Scientist: The target is the bacterial transcriptional regulator MraZ: MFRASSFHTIDPKGRIIVPARFRDDIRAGGADGVMVSILDKALYAYTFNEWQAIEKKILSAKSEPMRRFKRFFLGNACECLCDKQGRILIPPSIRAYAGLEKEIVLVGMLDHFEIWSREQWDRENNLMEEELEKKEVREAIASLGL

The starting antibody Fv, numbered sequentially along each chain, is: VH: QVQLKESGPGLVAPSQSLSITCTVSGFSLDDYNVNWVRQPPGKGLEWLGMIFFDGSTLYNSALKSRLSISKDNSKSQVFLKMNSLHTDDTARYYCARTKSNYMNYWGQGTTLTVSS VL: DIQMTQSPASLSASVGETVTITCRASGNIKKDLAWYQQKQGKSPQLLVYYATSLADGVPSRFSGSGSGTQYSLKINSLQPEDFGSYYCQHIYLLPYTFGGGTKLEIK

The predicted pose of the binder on its target:
Amino acid sequence: MFRASSFHTIDPKGRIIVPARFRDDIRAGGADGVMVSILDKALYAYTFNEWQAIEKKILSAKSEPMRRFKRFFLGNACECLCDKQGRILIPPSIRAYAGLEKEIVLVGMLDHFEIWSREQWDRENNLMEEELEKKEVREAIASLGL
Amino acid sequence: QVQLKESGPGLVAPSQSLSITCTVSGFSLDDYNVNWVRQPPGKGLEWLGMIFFDGSTLYNSALKSRLSISKDNSKSQVFLKMNSLHTDDTARYYCARTKSNYMNYWGQGTTLTVSS
Amino acid sequence: DIQMTQSPASLSASVGETVTITCRASGNIKKDLAWYQQKQGKSPQLLVYYATSLADGVPSRFSGSGSGTQYSLKINSLQPEDFGSYYCQHIYLLPYTFGGGTKLEIK
């Protein structure tokens, strides 16, 4: 499971070093690589086994919003294999979507990890602080025992 | 202080090729992305493409077959090249530095006229 | 491609008035929207990024709003230096298209 966040940079060739702990989880998930797609102004990275589970769920979706989501999420997906140094290459088009610059954050989300620009990550944290002022949000959090 | 300045040939015949140079100062091309935008006379803005700090490029798909963006970091220069020029490529051409894809510093632009 | 429909195409107003320019996207752009100002004969200048954030040095009489497909730029208490052209642009999915522009003229 992918846990905790860490700060990284994209190198001059467009590569990101995957933390050794994440790489262990990636390999356990079927291969030494991830499927990466776009969502919420970030990159979502899944192990190959987890990606297959997502494909099965999406295949059953028939509503018009879910068909549009399927096209968006699967159509922008790419396979990013780790090299010998544990680096993955992020294609320019999906880097542009997430606004990735030199400074990035890798965020463990248990069953996947996310890649955020440092600036977008800070913005999302500020927005979440605002959302925590809403009663319905606090009620949902309380239902988890937090 | 961040500055960008475009320079180009001014006048070019149809079917020929264009090269416009964006010379930058006050920042390193190793750290920032640069975009190209054009504006035909009396008309609006059109995004042409971008070059990432790592040299990767993305183009407007409508123009992709004719465009090439490159750079020389040691000279602080970004290059826009366009082949097979038409008269409707007549425009003012801008380079711009971005932050998170927002163009926060623009050059003054250079005018290209495509005419026989 | 996501198209940006900007309105009005032109607008006449007096100094001191408040005006609103709108921009509609053909699809949800998730607030990845910029507003630029272009004065006659000059290059564009960034006014607003991420739909609502003012760029450095932009007067507080400018404000951006919106989400989804609908966005607005509001200019309170127009000043003489505010007349010119205004463009929206999305940076959500390639290509990063601009709106057709709004020419703001003195009445």

Colleague: All structures here, and all verdicts on whether a change strengthens, weakens or maintains binding, are computed rather than measured.

Scientist: The first variant makes heavy-chain F53E and K99N. Phe53 rests against the target's Ile10, and Lys99 against its Glu119. What happens?

Colleague: Predicted affinity is lower, so the starting design remains the baseline. No reliable binding pose emerges. A carboxylate probably suits nonpolar Ile10 poorly, and asparagine removes a positive charge near Glu119, but either could be responsible.

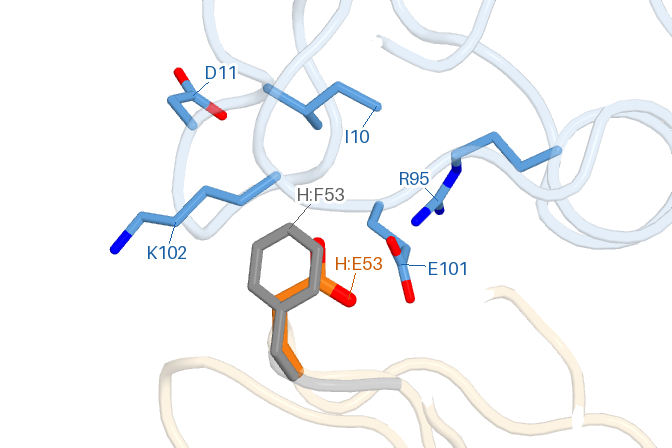
Heavy-chain F53E is overlaid on the earlier pose near target Ile10, Glu101 and Lys102, with the old side chain gray, the new one orange and target residues blue. Throughout, dashed lines are the polar contacts of just the one model drawn; the description keeps to bonds found in a majority of the models.

Scientist: What about heavy-chain D31V with light-chain Y92R and L93I? Asp31 forms a salt bridge with target Lys102. In CDR-L3, Tyr92 and Leu93 both touch target Tyr97, and Leu93 also meets target Phe72.

Colleague: This variant ranks lower and is dropped. Its placement is uncertain, but valine cannot keep the salt bridge, and the light-chain substitutions may fit the aromatic patch less well.

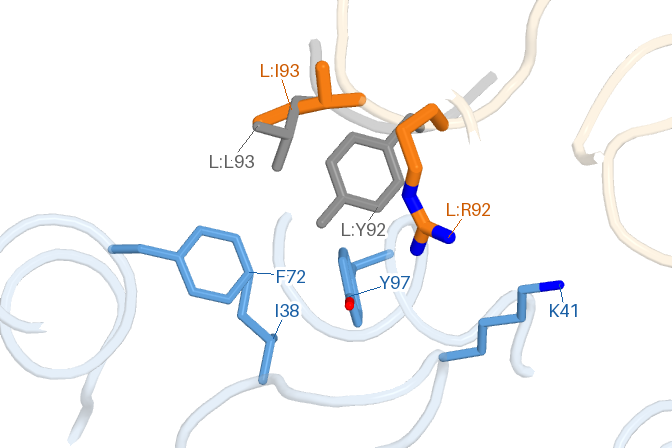
Light-chain Y92R and L93I appear with target Lys41, Phe72 and Tyr97.

Scientist: Next come light-chain L93N and Y96V. Leu93 sits on that patch, while Tyr96 only grazes target Ala96 and Tyr97.

Colleague: The pair is predicted to be harmful, and the new contacts are unresolved. Polar asparagine may cover the target's rings poorly, and valine could leave a gap where tyrosine stood.

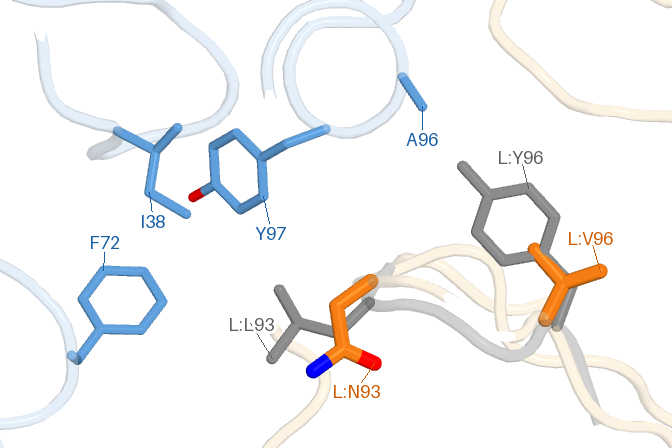
Light-chain L93N and Y96V are shown beside target Phe72, Ala96 and Tyr97.

Scientist: And heavy-chain F53L with light-chain L94S? Phe53 contacts target Ile10, and Leu94 brushes target Ser93.

Colleague: They are predicted to diminish binding, so the baseline stands. There is no dependable pose to inspect. Leucine may lack the reach of the flat ring despite being hydrophobic, though the serine could also be at fault.

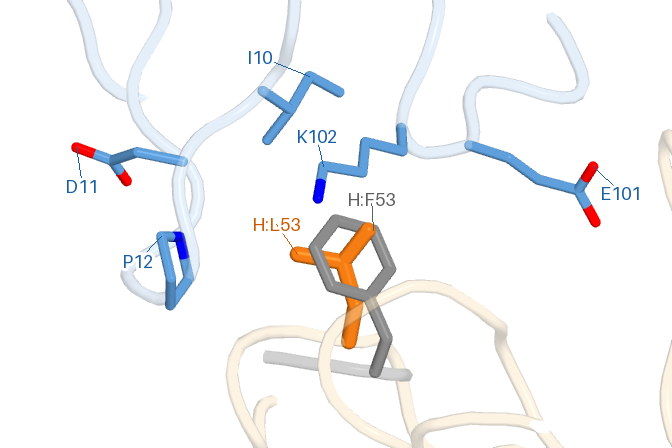
Heavy-chain F53L is drawn with target Ile10, Glu101 and Lys102.

Scientist: Heavy-chain T98S in CDR-H3 and light-chain K30N in CDR-L1 replace residues with no consistent target contact. How do they fare?

Colleague: The modelled interface improves, and this becomes the baseline. Ser98 just reaches target Glu101, and Asn30 just reaches target Lys41. Such faint contacts explain little, although removing a positive charge near Lys41 might ease repulsion.

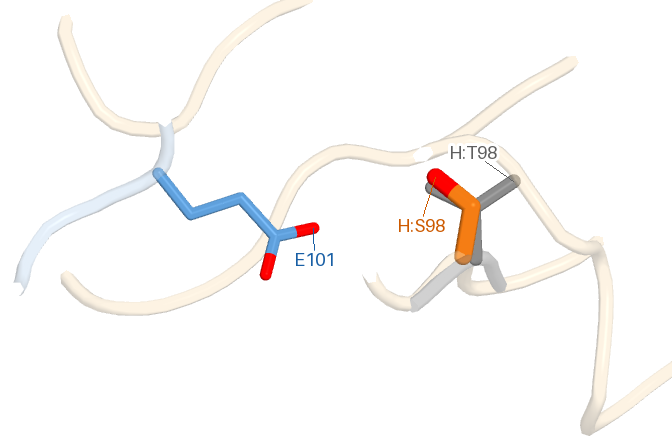
Heavy-chain T98S is shown near target Glu101.

Scientist: On that baseline, consider heavy-chain K99H and light-chain D32E. Lys99 lies against target Glu119, while Asp32 touches target Lys41 and forms a salt bridge with it.

Colleague: Predicted affinity is much lower, with no trustworthy pose. Histidine is mostly neutral, so it probably complements Glu119 less well. Glutamate keeps the charge of aspartate, but its extra length could misalign the bridge.

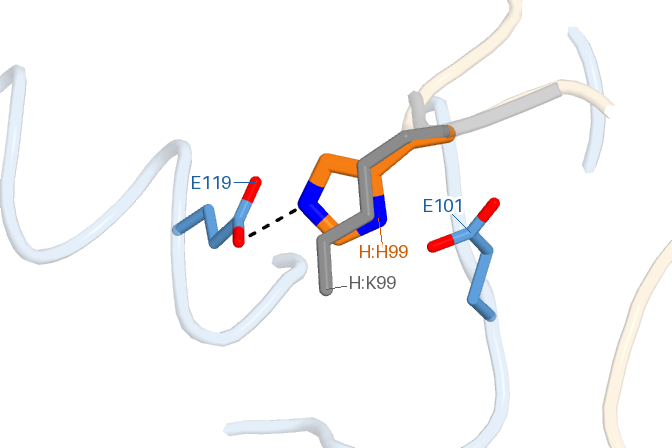
Heavy-chain K99H appears with target Glu101 and Glu119.

Scientist: What of heavy-chain S56E and light-chain L93R? Ser56, in CDR-H2, touches target Pro92 and hydrogen-bonds to target Arg95. Leu93 covers the target's Phe72 and Tyr97.

Colleague: The variant ranks far lower and is set aside. It cannot be placed with confidence, but both substitutions put long, charged side chains against nonpolar surfaces, where shedding water is likely to be costly.

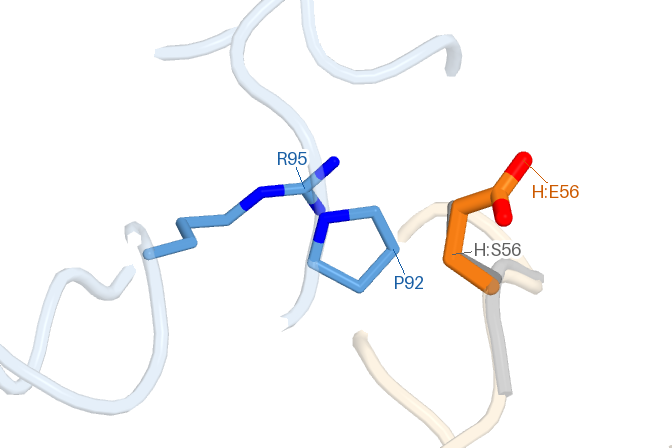
Heavy-chain S56E is drawn beside target Pro92 and Arg95.

Scientist: Now take heavy-chain F53S with light-chain I29Y and D32L. In this baseline Phe53 spans target Ile10, Glu101 and Lys102. Ile29 has no stable target partner, and Asp32 pairs with target Lys41.

Colleague: Together they are predicted to be very harmful, and the geometry is unresolved. Serine presumably gives up the ring's packing, leucine cannot form a salt bridge, and tyrosine might distort CDR-L1.

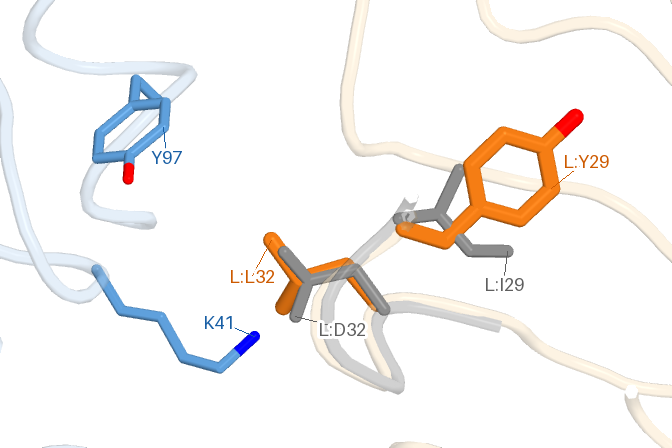
Light-chain D32L and I29Y are overlaid on the earlier pose near target Lys41 and Tyr97.

Scientist: How about heavy-chain F52R and K99M with light-chain Y50D? On the target, Phe52 contacts Pro92, Arg95 and Ala96, Lys99 contacts Glu119, and Tyr50 of CDR-L2 contacts Arg123.

Colleague: They are predicted to diminish binding sharply, leaving no credible pose. The new arginine may repel Arg95, while methionine removes a charge and aspartate removes an aromatic surface. Their effects cannot be separated.

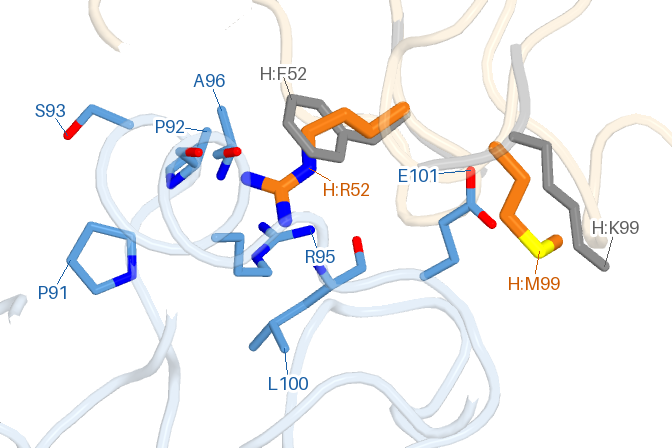
Heavy-chain F52R and K99M are overlaid on the earlier pose by target Pro92, Arg95, Ala96 and Glu101.

Scientist: Another variant combines heavy-chain D31N and N101K with light-chain Y92D. Asp31 pairs with target Lys102, Asn101 hydrogen-bonds to the backbone of target Ala96, and Tyr92 leans on target Tyr97.

Colleague: It ranks far below the baseline, which is unchanged. Without a firm pose, I can only infer that it sacrifices some mix of charge pairing, backbone hydrogen bonding and aromatic packing.

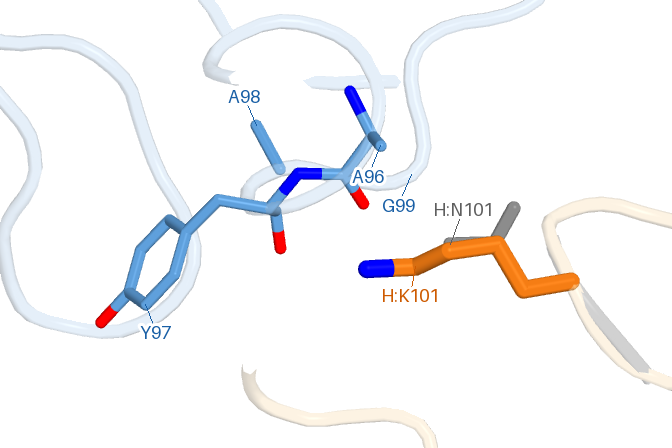
Heavy-chain N101K is overlaid on the earlier pose beside target Ala96, Tyr97, Ala98 and Gly99.

Scientist: And heavy-chain S100G with light-chain L93W? Ser100 has a backbone hydrogen bond to target Glu101 and also bonds to target Glu119. Leu93 rests on target Phe72 and Tyr97.

Colleague: Expected affinity is far lower, and the new contacts are unknown. Glycine loses the hydroxyl and may loosen CDR-H3, while tryptophan may be too bulky for the space leucine fills.

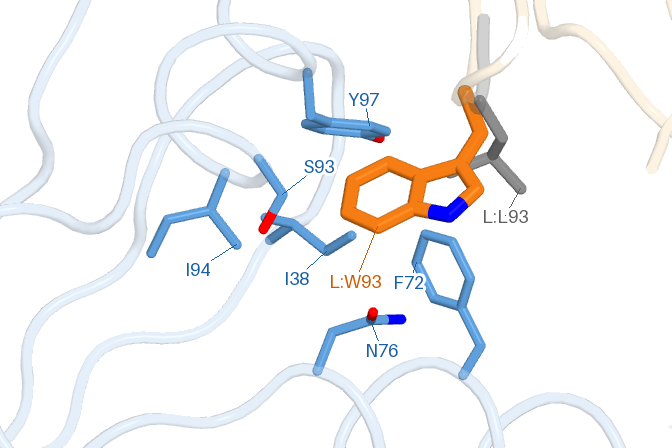
Light-chain L93W appears among target Ile38, Phe72, Ser93 and Tyr97.

Scientist: What does heavy-chain F52M do alone? Phe52 lies along the target helix carrying Pro92, Arg95 and Ala96.

Colleague: It is predicted to boost binding greatly and joins the baseline. Met52 keeps only the Pro92 contact, so added contacts do not explain the gain. Perhaps a flexible hydrophobic side chain lets the loop settle against the helix more easily than a rigid ring does.

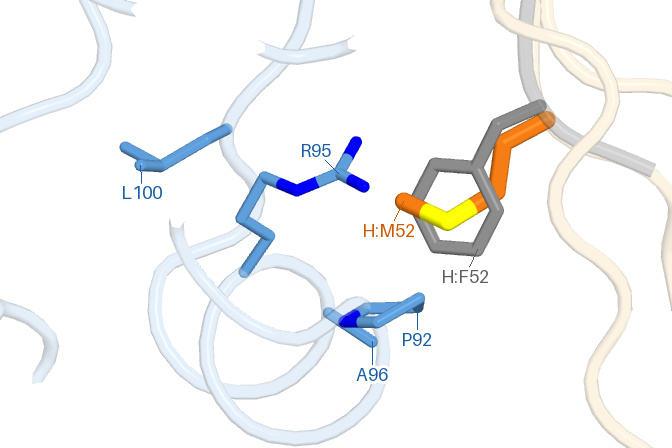
Heavy-chain F52M is shown with target Pro92, Arg95 and Ala96.

Scientist: With Met52 in place, heavy-chain S56E returns by itself. Ser56 still touches target Pro92 and hydrogen-bonds to target Arg95.

Colleague: The modelled interface deteriorates markedly, so serine stays. Glu56 touches Pro92 but loses the Arg95 bond and gains no salt bridge. Elsewhere, heavy-chain Phe53 parts from target Lys102, and light-chain Tyr50 loses its packing and hydrogen bond with target Gln120. The longer side chain may shift the whole antibody, despite having an opposite charge nearby.

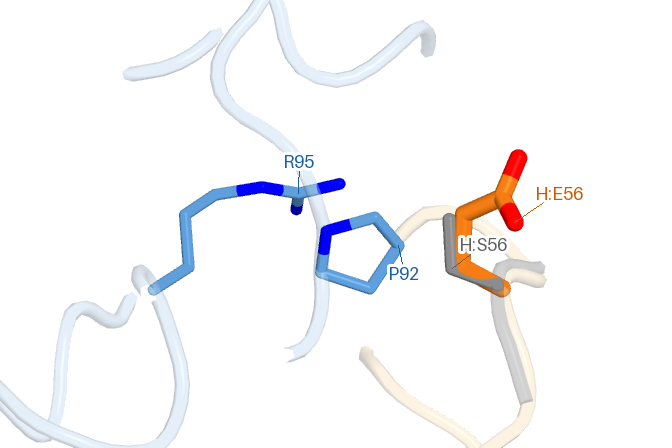
Heavy-chain S56E appears with target Pro92 and Arg95.

Scientist: Next are heavy-chain D30T, M52F and S100R. Asp30 skims target Lys102, Met52 touches target Pro92, and Ser100 bonds to target Glu101 and Glu119.

Colleague: This combination ranks much lower and is discarded. Thr30 still skims Lys102, and Phe52 meets target Pro92 and Ala96. Arg100 keeps the Glu101 backbone bond, touches target Gly99, and bonds to target Gln120 instead of Glu119, while light-chain Tyr50 stops packing against Gln120. Restoring phenylalanine is the likeliest cause, given the result for F52M alone.

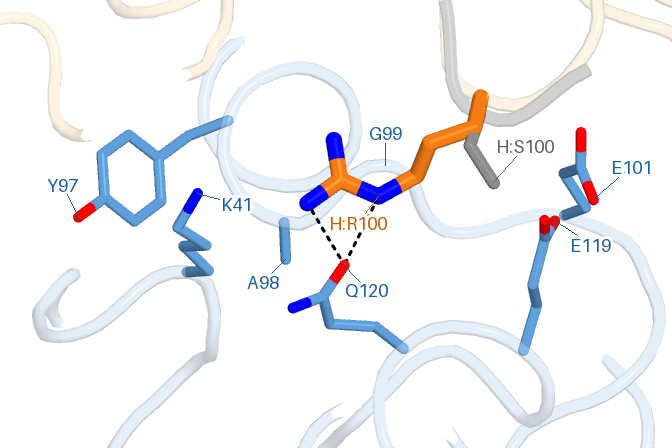
Heavy-chain S100R is drawn with target Gly99, Glu101, Glu119 and Gln120.

Scientist: What about heavy-chain D30G and Y102R? Asp30 has only that glancing contact with target Lys102, and Tyr102 in CDR-H3 has no lasting one with the target.

Colleague: The pair is predicted to be helpful, and both enter the baseline. Gly30 remains marginal, but Arg102 forms a salt bridge with target Glu119. Light-chain Tyr50 gains a hydrogen bond to that glutamate and light-chain Asp32 gains packing against target Lys41, though light-chain Leu93 loses target Phe72. The new charge pair plausibly contributes, but neither substitution is tested alone.

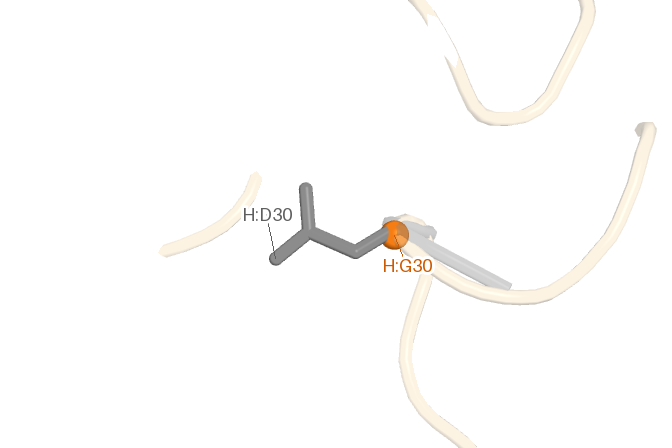
Heavy-chain D30G is shown with no target residue close enough to draw.

Scientist: Then heavy-chain D31T with light-chain N30F? Asp31 bridges to target Lys102, and Asn30 now has no regular target contact.

Colleague: Predicted affinity is far lower, so neither is kept. The pose is uncertain, and phenylalanine may crowd CDR-L1. Every variant replacing Asp31 ranks lower, which suggests its bridge matters, though other substitutions always accompany it.

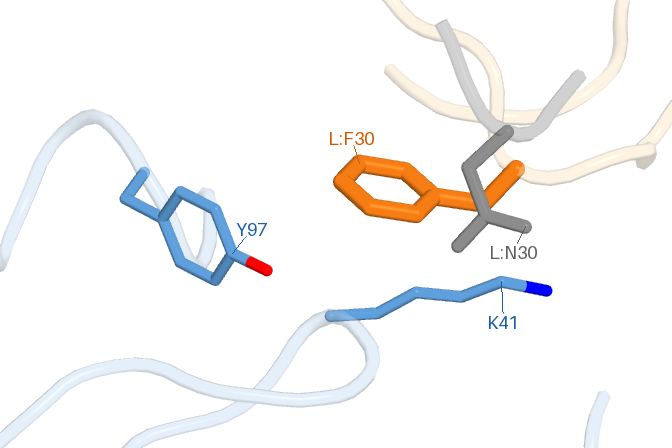
Light-chain N30F appears near target Lys41 and Tyr97.

Scientist: Consider heavy-chain S100R with light-chain K31D and Y96F. Ser100 bonds to target Glu101 and Glu119, Lys31 has no settled target partner, and Tyr96 grazes target Ala96.

Colleague: The variant ranks higher and becomes the baseline. Arg100 keeps the Glu101 backbone bond, lies against target Gly99 and Gln120, and hydrogen-bonds to the latter. Light-chain Asp31 lightly touches target Lys41, and Phe96 still grazes Ala96. Heavy-chain Met52 adds target Arg95 and Ala96, and light-chain Leu93 regains target Phe72. However, light-chain Asp32 loses its packing against Lys41, and light-chain Tyr50 its bond to Gln120.

Reversing a charge near Lys41 may help. S100R now features in both a gain and a loss, which fits the suspicion about M52F without showing that arginine itself helps.

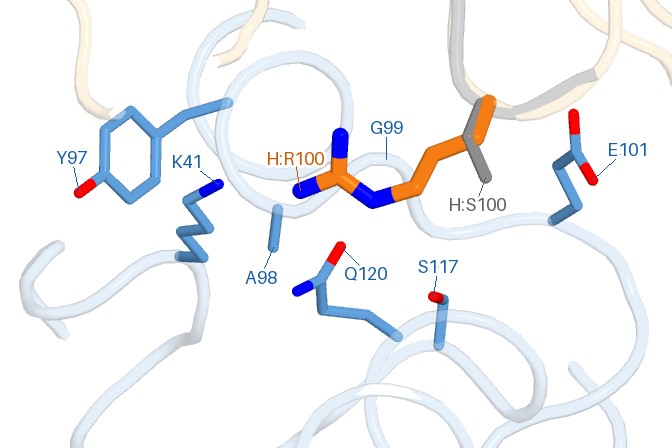
Heavy-chain S100R is shown among target Gly99, Glu101, Ser117 and Gln120.

Scientist: Which design comes out best overall?

Colleague: That one, with predicted affinity far higher than at the start and a confidently modelled interface. It carries heavy-chain D30G, F52M, T98S, S100R and Y102R, plus light-chain K30N, K31D and Y96F: VH: QVQLKESGPGLVAPSQSLSITCTVSGFSLGDYNVNWVRQPPGKGLEWLGMIMFDGSTLYNSALKSRLSISKDNSKSQVFLKMNSLHTDDTARYYCARSKRNRMNYWGQGTTLTVSS VL: DIQMTQSPASLSASVGETVTITCRASGNINDDLAWYQQKQGKSPQLLVYYATSLADGVPSRFSGSGSGTQYSLKINSLQPEDFGSYYCQHIYLLPFTFGGGTKLEIK

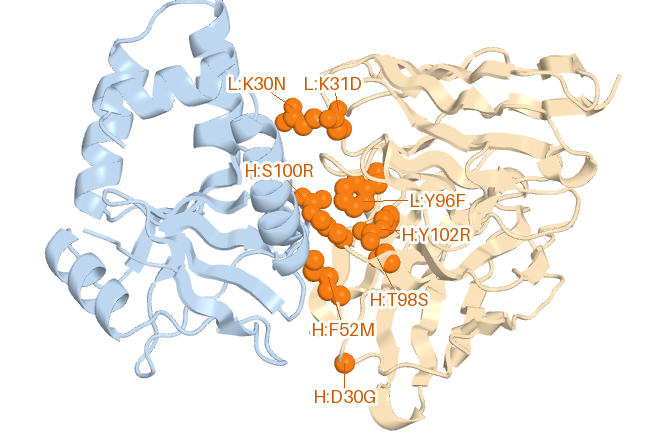
The final complex shows the target in pale blue and the binder in pale orange, with side chains that differ from the start as orange spheres.

Scientist: So what does MraZ want from a binder?

Colleague: The predictions favor well-fitted hydrophobic side chains on its nonpolar patches. Heavy-chain Met52 and Leu58 cover the helix around target Pro92, and aromatic heavy-chain Phe53 meets target Ile10. Light-chain Tyr92 and Leu93 cover the patch formed by target Phe72 and Tyr97.

They also favor complementary charges. Heavy-chain Asp31, Asp54, Lys99 and Arg102 pair with target Lys102, Arg95, Glu101 and Glu119, respectively, and light-chain Asp32 pairs with target Lys41. Heavy-chain Ser56, Arg100 and Asn101 add hydrogen bonds to the target's Arg95, Gln120 and Ala96 backbone.

The clearest predicted preferences, each isolated by a single substitution, are methionine over phenylalanine at heavy-chain 52 and serine over glutamate at heavy-chain 56. More tentatively, the combined variants argue against disturbing the salt bridges, removing the ring of heavy-chain Phe53 or light-chain Tyr92, or changing the size, shape or polarity of light-chain Leu93.